# Nanobody mutations against a Thermus heavy-metal-associated domain

The target was the heavy-metal-associated domain-containing protein from Thermus.

Target sequence, possibly a single domain of the protein: MNRVLIGIRGEPTPEGMERILKALRDLEGTSQVQATGPAQVLVEYDPQVLTVMDLLRTIREQGFLAGML

Starting nanobody, numbered sequentially rather than by an antibody scheme: QVQLQESGGGLVQAGGSLRLSCAASGSTSSIVVTGWYRQAPGKEREFVAAISFGGVTNYADSVKGRFTISRDNAKNTVYLQMNSLKPEDTAVYYCAVDGPDDPYPAYWGQGTQVTVSS

The two are predicted to dock like this:
Amino acid sequence: MNRVLIGIRGEPTPEGMERILKALRDLEGTSQVQATGPAQVLVEYDPQVLTVMDLLRTIREQGFLAGML
Amino acid sequence: QVQLQESGGGLVQAGGSLRLSCAASGSTSSIVVTGWYRQAPGKEREFVAAISFGGVTNYADSVKGRFTISRDNAKNTVYLQMNSLKPEDTAVYYCAVDGPDDPYPAYWGQGTQVTVSS
Repeated sequence: MNRVLIGIRGEPTPEGMERILKALRDLEGTSQVQATGPAQVLVEYDPQVLTVMDLLRTIREQGFLAGML
Repeated sequence: QVQLQESGGGLVQAGGSLRLSCAASGSTSSIVVTGWYRQAPGKEREFVAAISFGGVTNYADSVKGRFTISRDNAKNTVYLQMNSLKPEDTAVYYCAVDGPDDPYPAYWGQGTQVTVSS
């Protein structure tokens, strides 16, 4: 398992953050997904299944700008 | 490499409307999401609205119901329609994009000034 901290560019609303968390948790290969701040998400994932770019793309497709911290 | 050019800013009275444009050029096929941000003097840059390539939108609570983000994929342009403008909307407005292959930096435009007088 790998861990990555992802920053959302601009603080999402609580509803927006919940959409991000759900989208990441729904991916095959994530094991822990936590909001660690108002614009930060910690993701634990299987690097044989997912890449960091897969995580970022998932968030971006929900209508958020995001990058690794 | 993506270059962004904002336009459509200006001076408007409270209650008025403006439409901002963010035209993208360069390697635009990799753009997945485009956002609008704003920065007032002495304040942090804050999120306004974003739209994904698939049309999913997000808005800051302070602009919901007043601002509408939209896109024209044929022109590689994203728009921000700003209605019912208030003096507190006064800021430099920036557009930004993330692409699928870029884990770190957003690409930012140079900004367009919006001034709302009372």

All structures and binding effects described here were computed, not measured.

## 1. T34I + Y59D

T34I + Y59D left computed binding about the same, so the starting nanobody remained the template, the best design so far. In CDR1, residue 34 only grazed target L65 as either threonine or isoleucine, and CDR2 residue 59 stayed just as marginal to target T13. Binder V32 gained contact with target E61, without evident benefit.

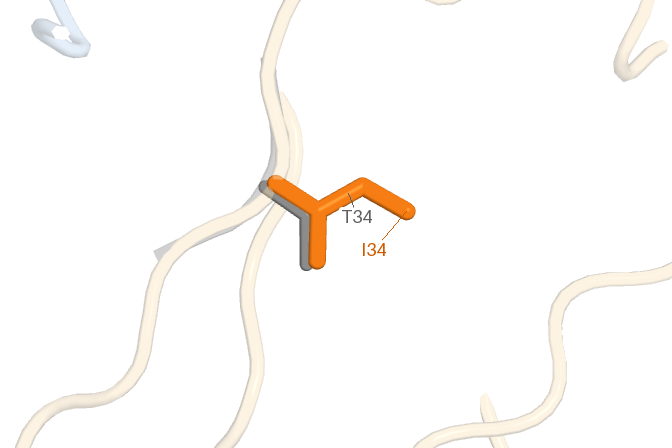
T34I, with the old side chain gray and the new one orange; target residues, otherwise blue, are too distant to be drawn. These views use one predicted model apiece and draw its polar contacts as dashes; the discussion ignores those that don't recur across predictions.

## 2. V33E

V33E sent computed binding far down and was discarded. This CDR1 valine had nestled against target R60, G63, F64 and L65, whereas the glutamate variant could not be placed confidently on the target. Despite the nearby arginine, burying a carboxylate against this largely nonpolar patch was probably too costly.

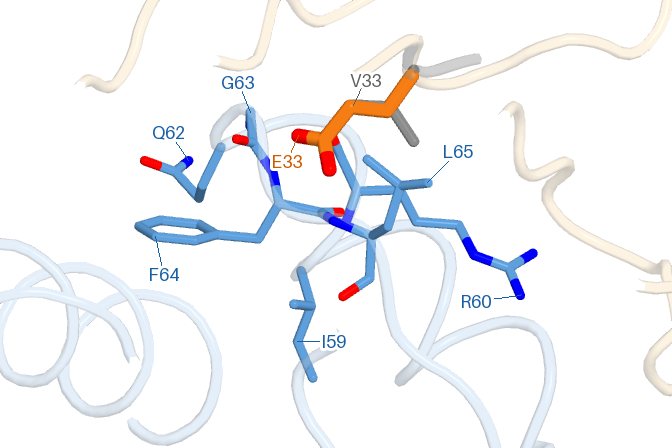
V33E, laid onto the template's pose, with target R60, G63, F64 and L65.

## 3. V56Y

The V56Y variant underperformed the template in silico and was dropped. Valine and tyrosine at this CDR2 position both rested against target Q62. The larger ring added no interaction, but the contacts did not explain why it did worse.

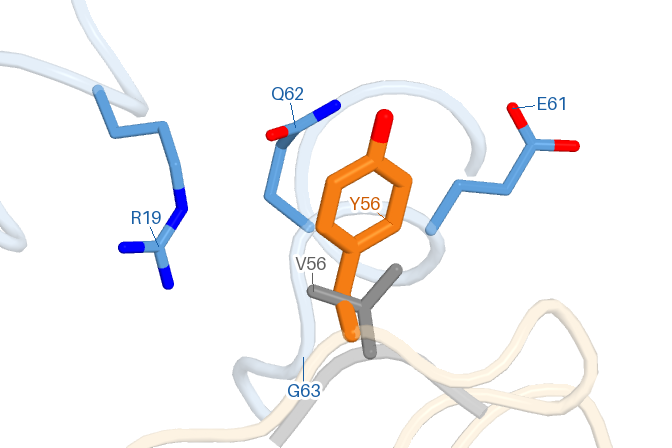
V56Y beside target R19, E61, Q62 and G63.

## 4. N58Q + A106E

With N58Q + A106E, computed binding fell sharply, and neither mutation was kept. In CDR2, N58 had hydrogen-bonded to target R19 and the backbone of Q62 and G63 while touching F64. In CDR3, A106 had leaned on target R9. The variant had no reliable binding orientation. Glutamine's extra methylene may have misaligned the hydrogen bonds, although A106E could also have been responsible.

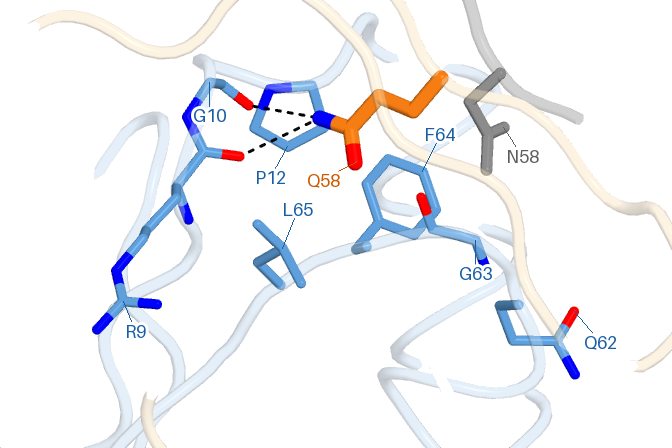
N58Q with target residues including Q62, G63 and F64.

## 5. S52G + Y59Q

S52G + Y59Q underperformed by a wide margin in silico, so the template stood. S52 in CDR2 had sat against target E61 and hydrogen-bonded to its backbone. Glycine lost that bond and merely brushed target R60 and G63, while binder residue 59 lost its faint contact with target T13. The missing serine hydroxyl seemed the likelier cause, though the pair did not isolate it.

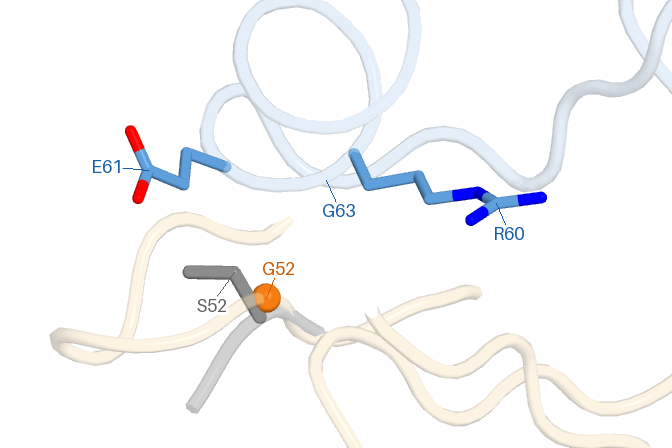
S52G near target R60, E61 and G63.

## 6. P100D + P103L

P100D + P103L outperformed the template in silico and replaced it. Both mutations lay in CDR3. L103 kept proline's contacts with target M53 and M68, including the main-chain hydrogen bond to M68, and also reached V52. D100 only skimmed target M53 and R57, and binder D98 lost its salt bridge to target R9. Leucine plausibly covered the hydrophobic patch better, while aspartate may have suited the nearby arginine.

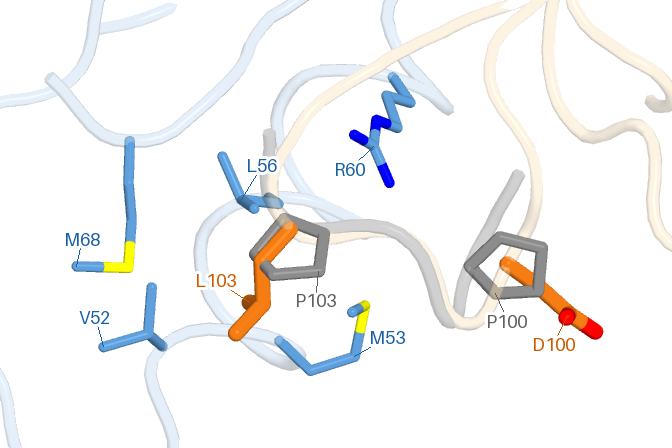
P103L and P100D with target V52, M53, L56, R60 and M68.

## 7. V56R + G99I

V56R + G99I raised computed binding, and both mutations entered the template. R56 still lay against target Q62 and now hydrogen-bonded to it, which valine's side chain could not do. In CDR3, I99 lacked glycine's backbone hydrogen bond to target R60 in this model, but binder D98 recovered its salt bridge with target R9. The added polar contacts may explain the gain, though neither mutation was tested alone.

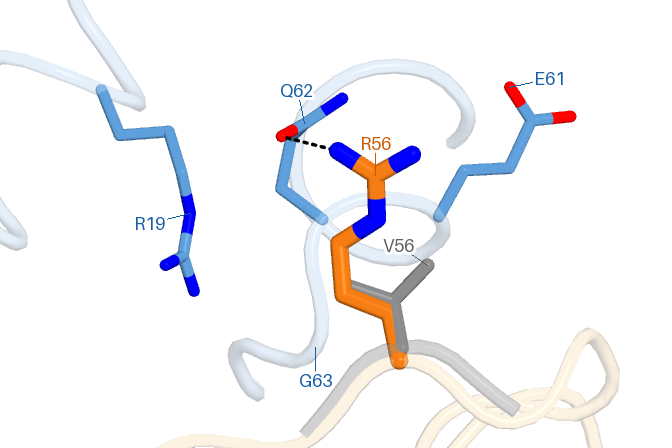
V56R alongside target R19, E61, Q62 and G63.

## 8. P105R

With P105R, computed binding went up, and this variant became the template. The CDR3 proline had pressed against target R9 and G67, whereas arginine hardly met R9. The gains lay nearby: binder L103 reached target L56, and two starting contacts with target R9 returned, the backbone hydrogen bond from Y104 and the packing of A106. Removing the rigid proline may have let the loop settle more closely.

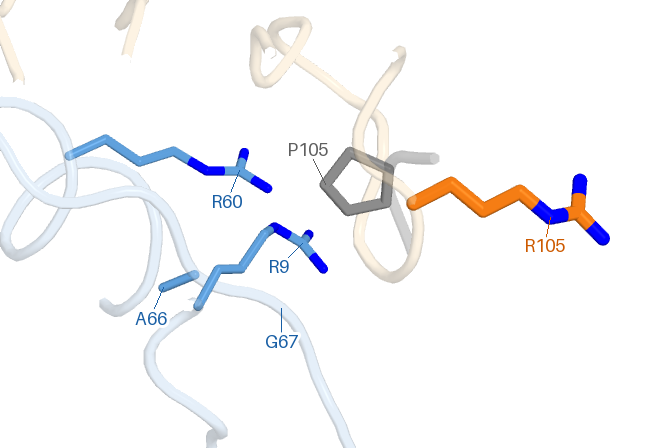
P105R with target R9, R60, A66 and G67.

## 9. S52Y + I99F

S52Y + I99F greatly underperformed in silico and was rejected. Y52 lay against target R60 and E61 but lost serine's hydrogen bond. Binder V33 also parted from target G63, and binder R56 lost its hydrogen bond to target Q62. Residue 99 made a backbone hydrogen bond to target R60 in both the current template and the variant, which suggested crowding by tyrosine as the main problem.

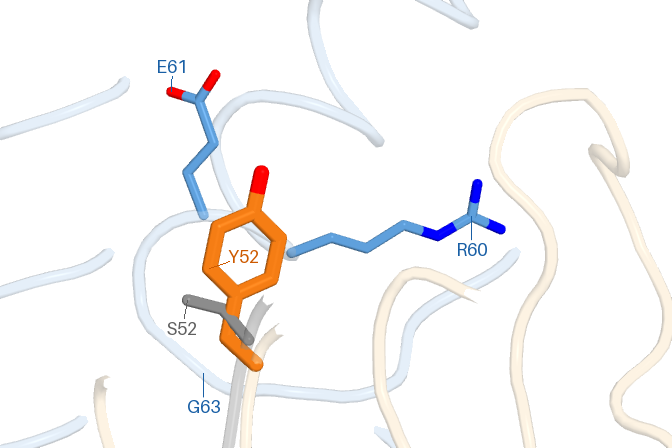
S52Y beside target R60, E61 and G63.

## 10. G35A + S52V

G35A + S52V drove computed binding steeply down, leaving the template in place. A35 in CDR1, like glycine, scarcely reached target L65. V52 still touched target E61 but had no hydroxyl to offer its backbone. Binder V32 and V33 lost packing against target R60 and F64, respectively, and binder N58 lost its bond to the target's Q62 backbone. Even modest extra bulk may have displaced the neighboring contacts.

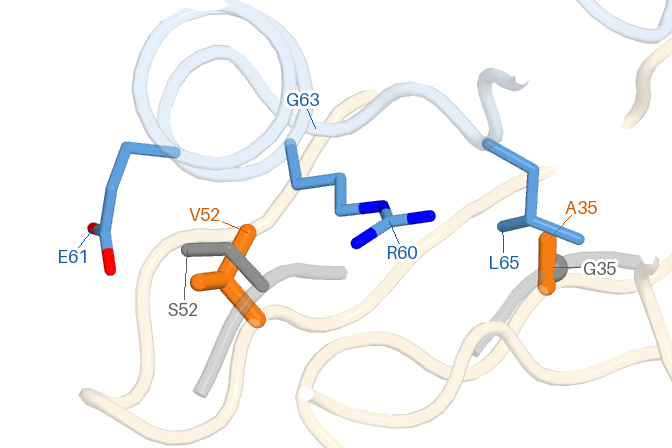
S52V and G35A with target R60, E61, G63 and L65.

## 11. N58F + R105D

The N58F + R105D variant fell far short of the template in silico and was set aside. F58 exchanged asparagine's hydrogen bonds for packing against target E61, Q62 and G63, and binder R56 lost its hydrogen bond to Q62. Other packing shifted, with binder W108 meeting target R9 and binder V33 leaving target F64. D105 remained peripheral, so the lost hydrogen bonds offered the simpler explanation, although the charge reversal could have contributed.

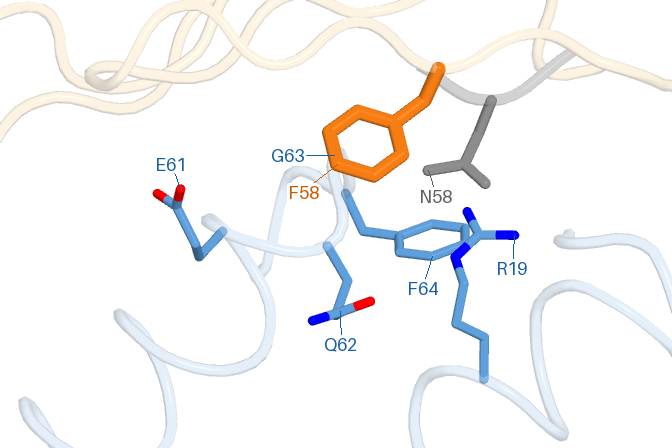
N58F among target R19, E61, Q62, G63 and F64.

## 12. R56A + A106G

After R56A + A106G, computed binding went down, and the template was retained. A56 touched target Q62 without the hydrogen bond, while G106 lacked the methyl group that had rested on target R9. Binder W108 gained contact with R9, but binder N58 lost its bonds to the target backbone at Q62 and G63. Trimming either side chain may have loosened the fit.

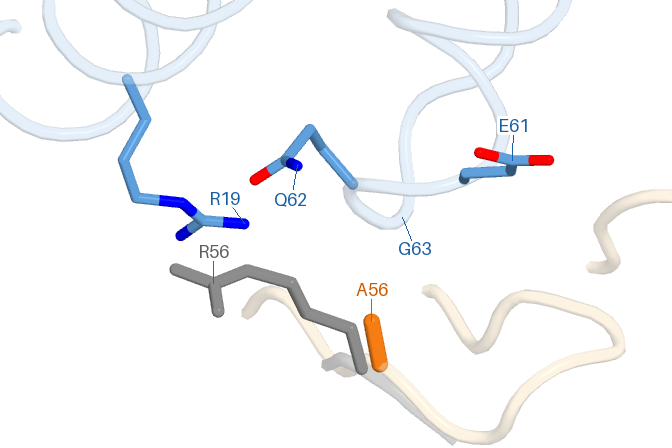
R56A near target R19, E61, Q62 and G63.

## 13. L103M

L103M performed on a par with the template in silico, so leucine stayed. Methionine covered the same target residues, V52, M53, L56 and M68, and preserved the main-chain hydrogen bond with M68. This patch appeared to accept either shape of medium-sized hydrophobic side chain.

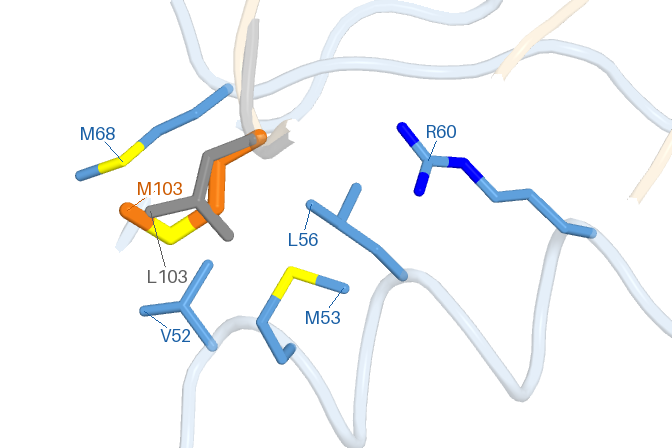
L103M with target V52, M53, L56, R60 and M68.

## 14. G35R + S52W

G35R + S52W caused a large drop in computed binding and was not kept. In the template, G35 had just reached target L65, and S52 had bonded to the target's E61 backbone. No trustworthy arrangement of the variant complex emerged. Either large replacement might have held the two surfaces apart.

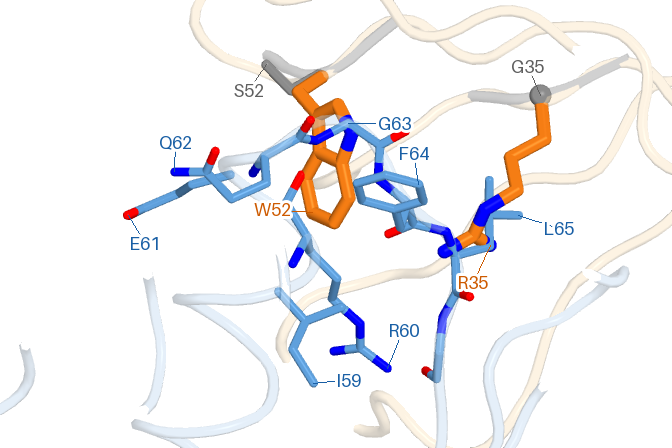
S52W and G35R, laid onto the template's pose, with target residues I59 through A66.

## 15. L103D + R105S

L103D + R105S underperformed in silico, and the template stayed unchanged. D103 gave up leucine's hydrophobic contacts and the main-chain bond to target M68, making only glancing contact with target R60, A66 and G67. S105, like arginine, hardly engaged target R9. A short, charged side chain probably suited the nonpolar patch poorly, though R105S may have shared the blame.

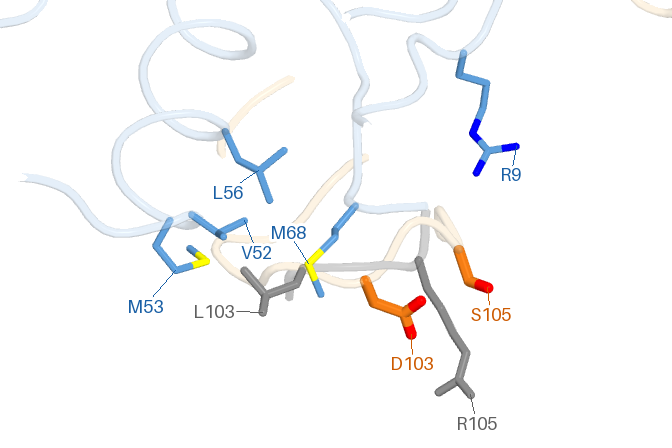
L103D and R105S with target R9, V52, M53, L56 and M68.

## 16. V33K + Y59Q

With V33K + Y59Q, computed binding plunged, and both mutations were discarded. The variant's position on the target was uncertain. Binder Y59 had only brushed target T13, whereas V33 had fitted against target R60, G63, F64 and L65. Together with V33E, this suggested that position 33 tolerated a longer side chain of neither charge, although Y59Q was never tested alone.

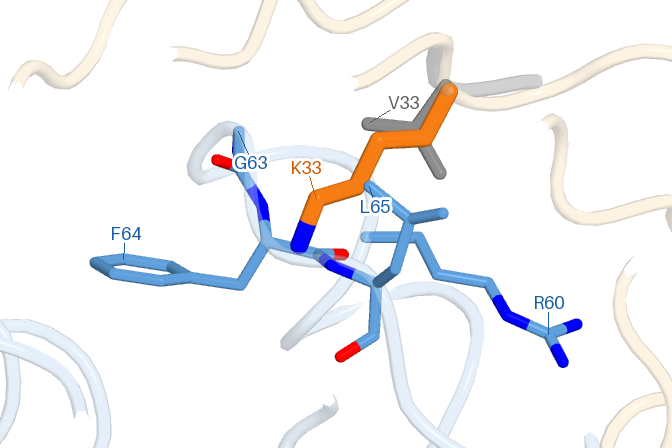
V33K, laid onto the template's pose, with target R60, G63, F64 and L65.

## 17. S52W + R56Y

S52W + R56Y heavily underperformed the template in silico and was dropped. W52 leaned on target R60 and E61 without serine's hydrogen bond. Y56 lost arginine's hold on target Q62 and only grazed E61. Binder V32 and V33 also lost packing against target R60 and G63, respectively, as though the rings had pushed CDR1 out of place.

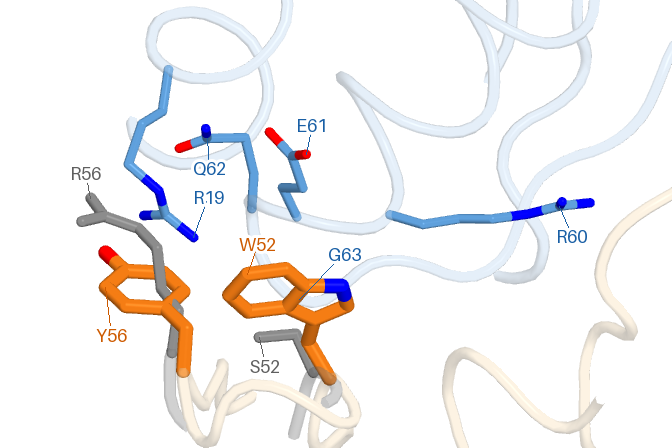
R56Y and S52W with target R19, R60, E61, Q62 and G63.

## 18. S52D

S52D took computed binding far down, so serine was retained. Aspartate lost the hydrogen bond to the target's E61 backbone and barely met the surface. Binder V32 and V33 again came away from target R60 and G63, though binder N58 gained packing on G63. A carboxylate cannot donate a hydrogen bond as a hydroxyl can, and E61 may also have repelled it.

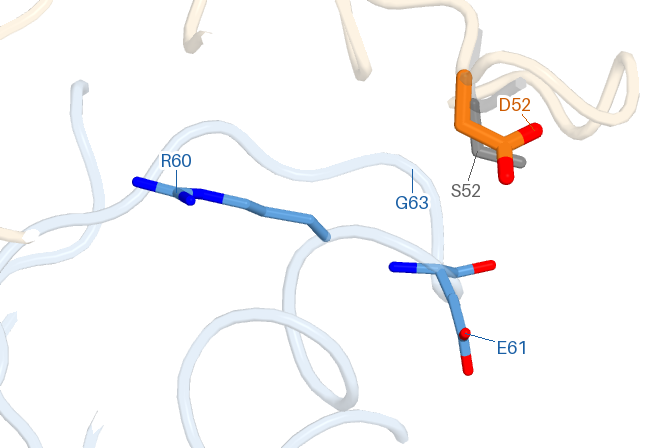
S52D beside target R60, E61 and G63.

## The best design

The template from trial 8 was the best overall and far outperformed the starting nanobody in silico. It carried V56R + G99I + P100D + P103L + P105R. In its confidently predicted interface, binder D100 and D101 both formed salt bridges with target R57.

Final sequence: QVQLQESGGGLVQAGGSLRLSCAASGSTSSIVVTGWYRQAPGKEREFVAAISFGGRTNYADSVKGRFTISRDNAKNTVYLQMNSLKPEDTAVYYCAVDIDDDLYRAYWGQGTQVTVSS

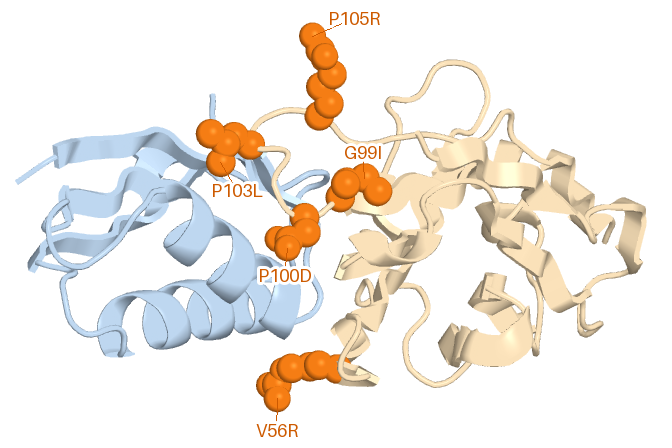
The whole final complex, with the target pale blue, the binder pale orange and the side chains that differ from the start as orange spheres.

## What this target wants from a binder

Around target residues 60 to 65, the predictions favored compact binder side chains: nonpolar valine at 33, with serine at 52 and asparagine at 58 to hydrogen-bond to the target backbone. Every variant lacking S52 fared far worse, although only S52D isolated that position. Arginine at 56, bonding to target Q62, appeared useful despite the like charge of target R19 nearby.

In CDR3, the predictions favored leucine or methionine at 103 against target V52, M53, L56 and M68, and arginine over proline at 105, perhaps through loop shape. Aspartates complemented the target's arginines, with D98 facing R9 and R60, and D100 and D101 facing R57, though their separate contributions were untested. Binder Y37, Y104 and A106 also held target R9.

The predictions argued against charge at binder position 33, any of the tested replacements at 52 or 58, tyrosine at 56, aspartate at 103, and trimming 56 and 106 together.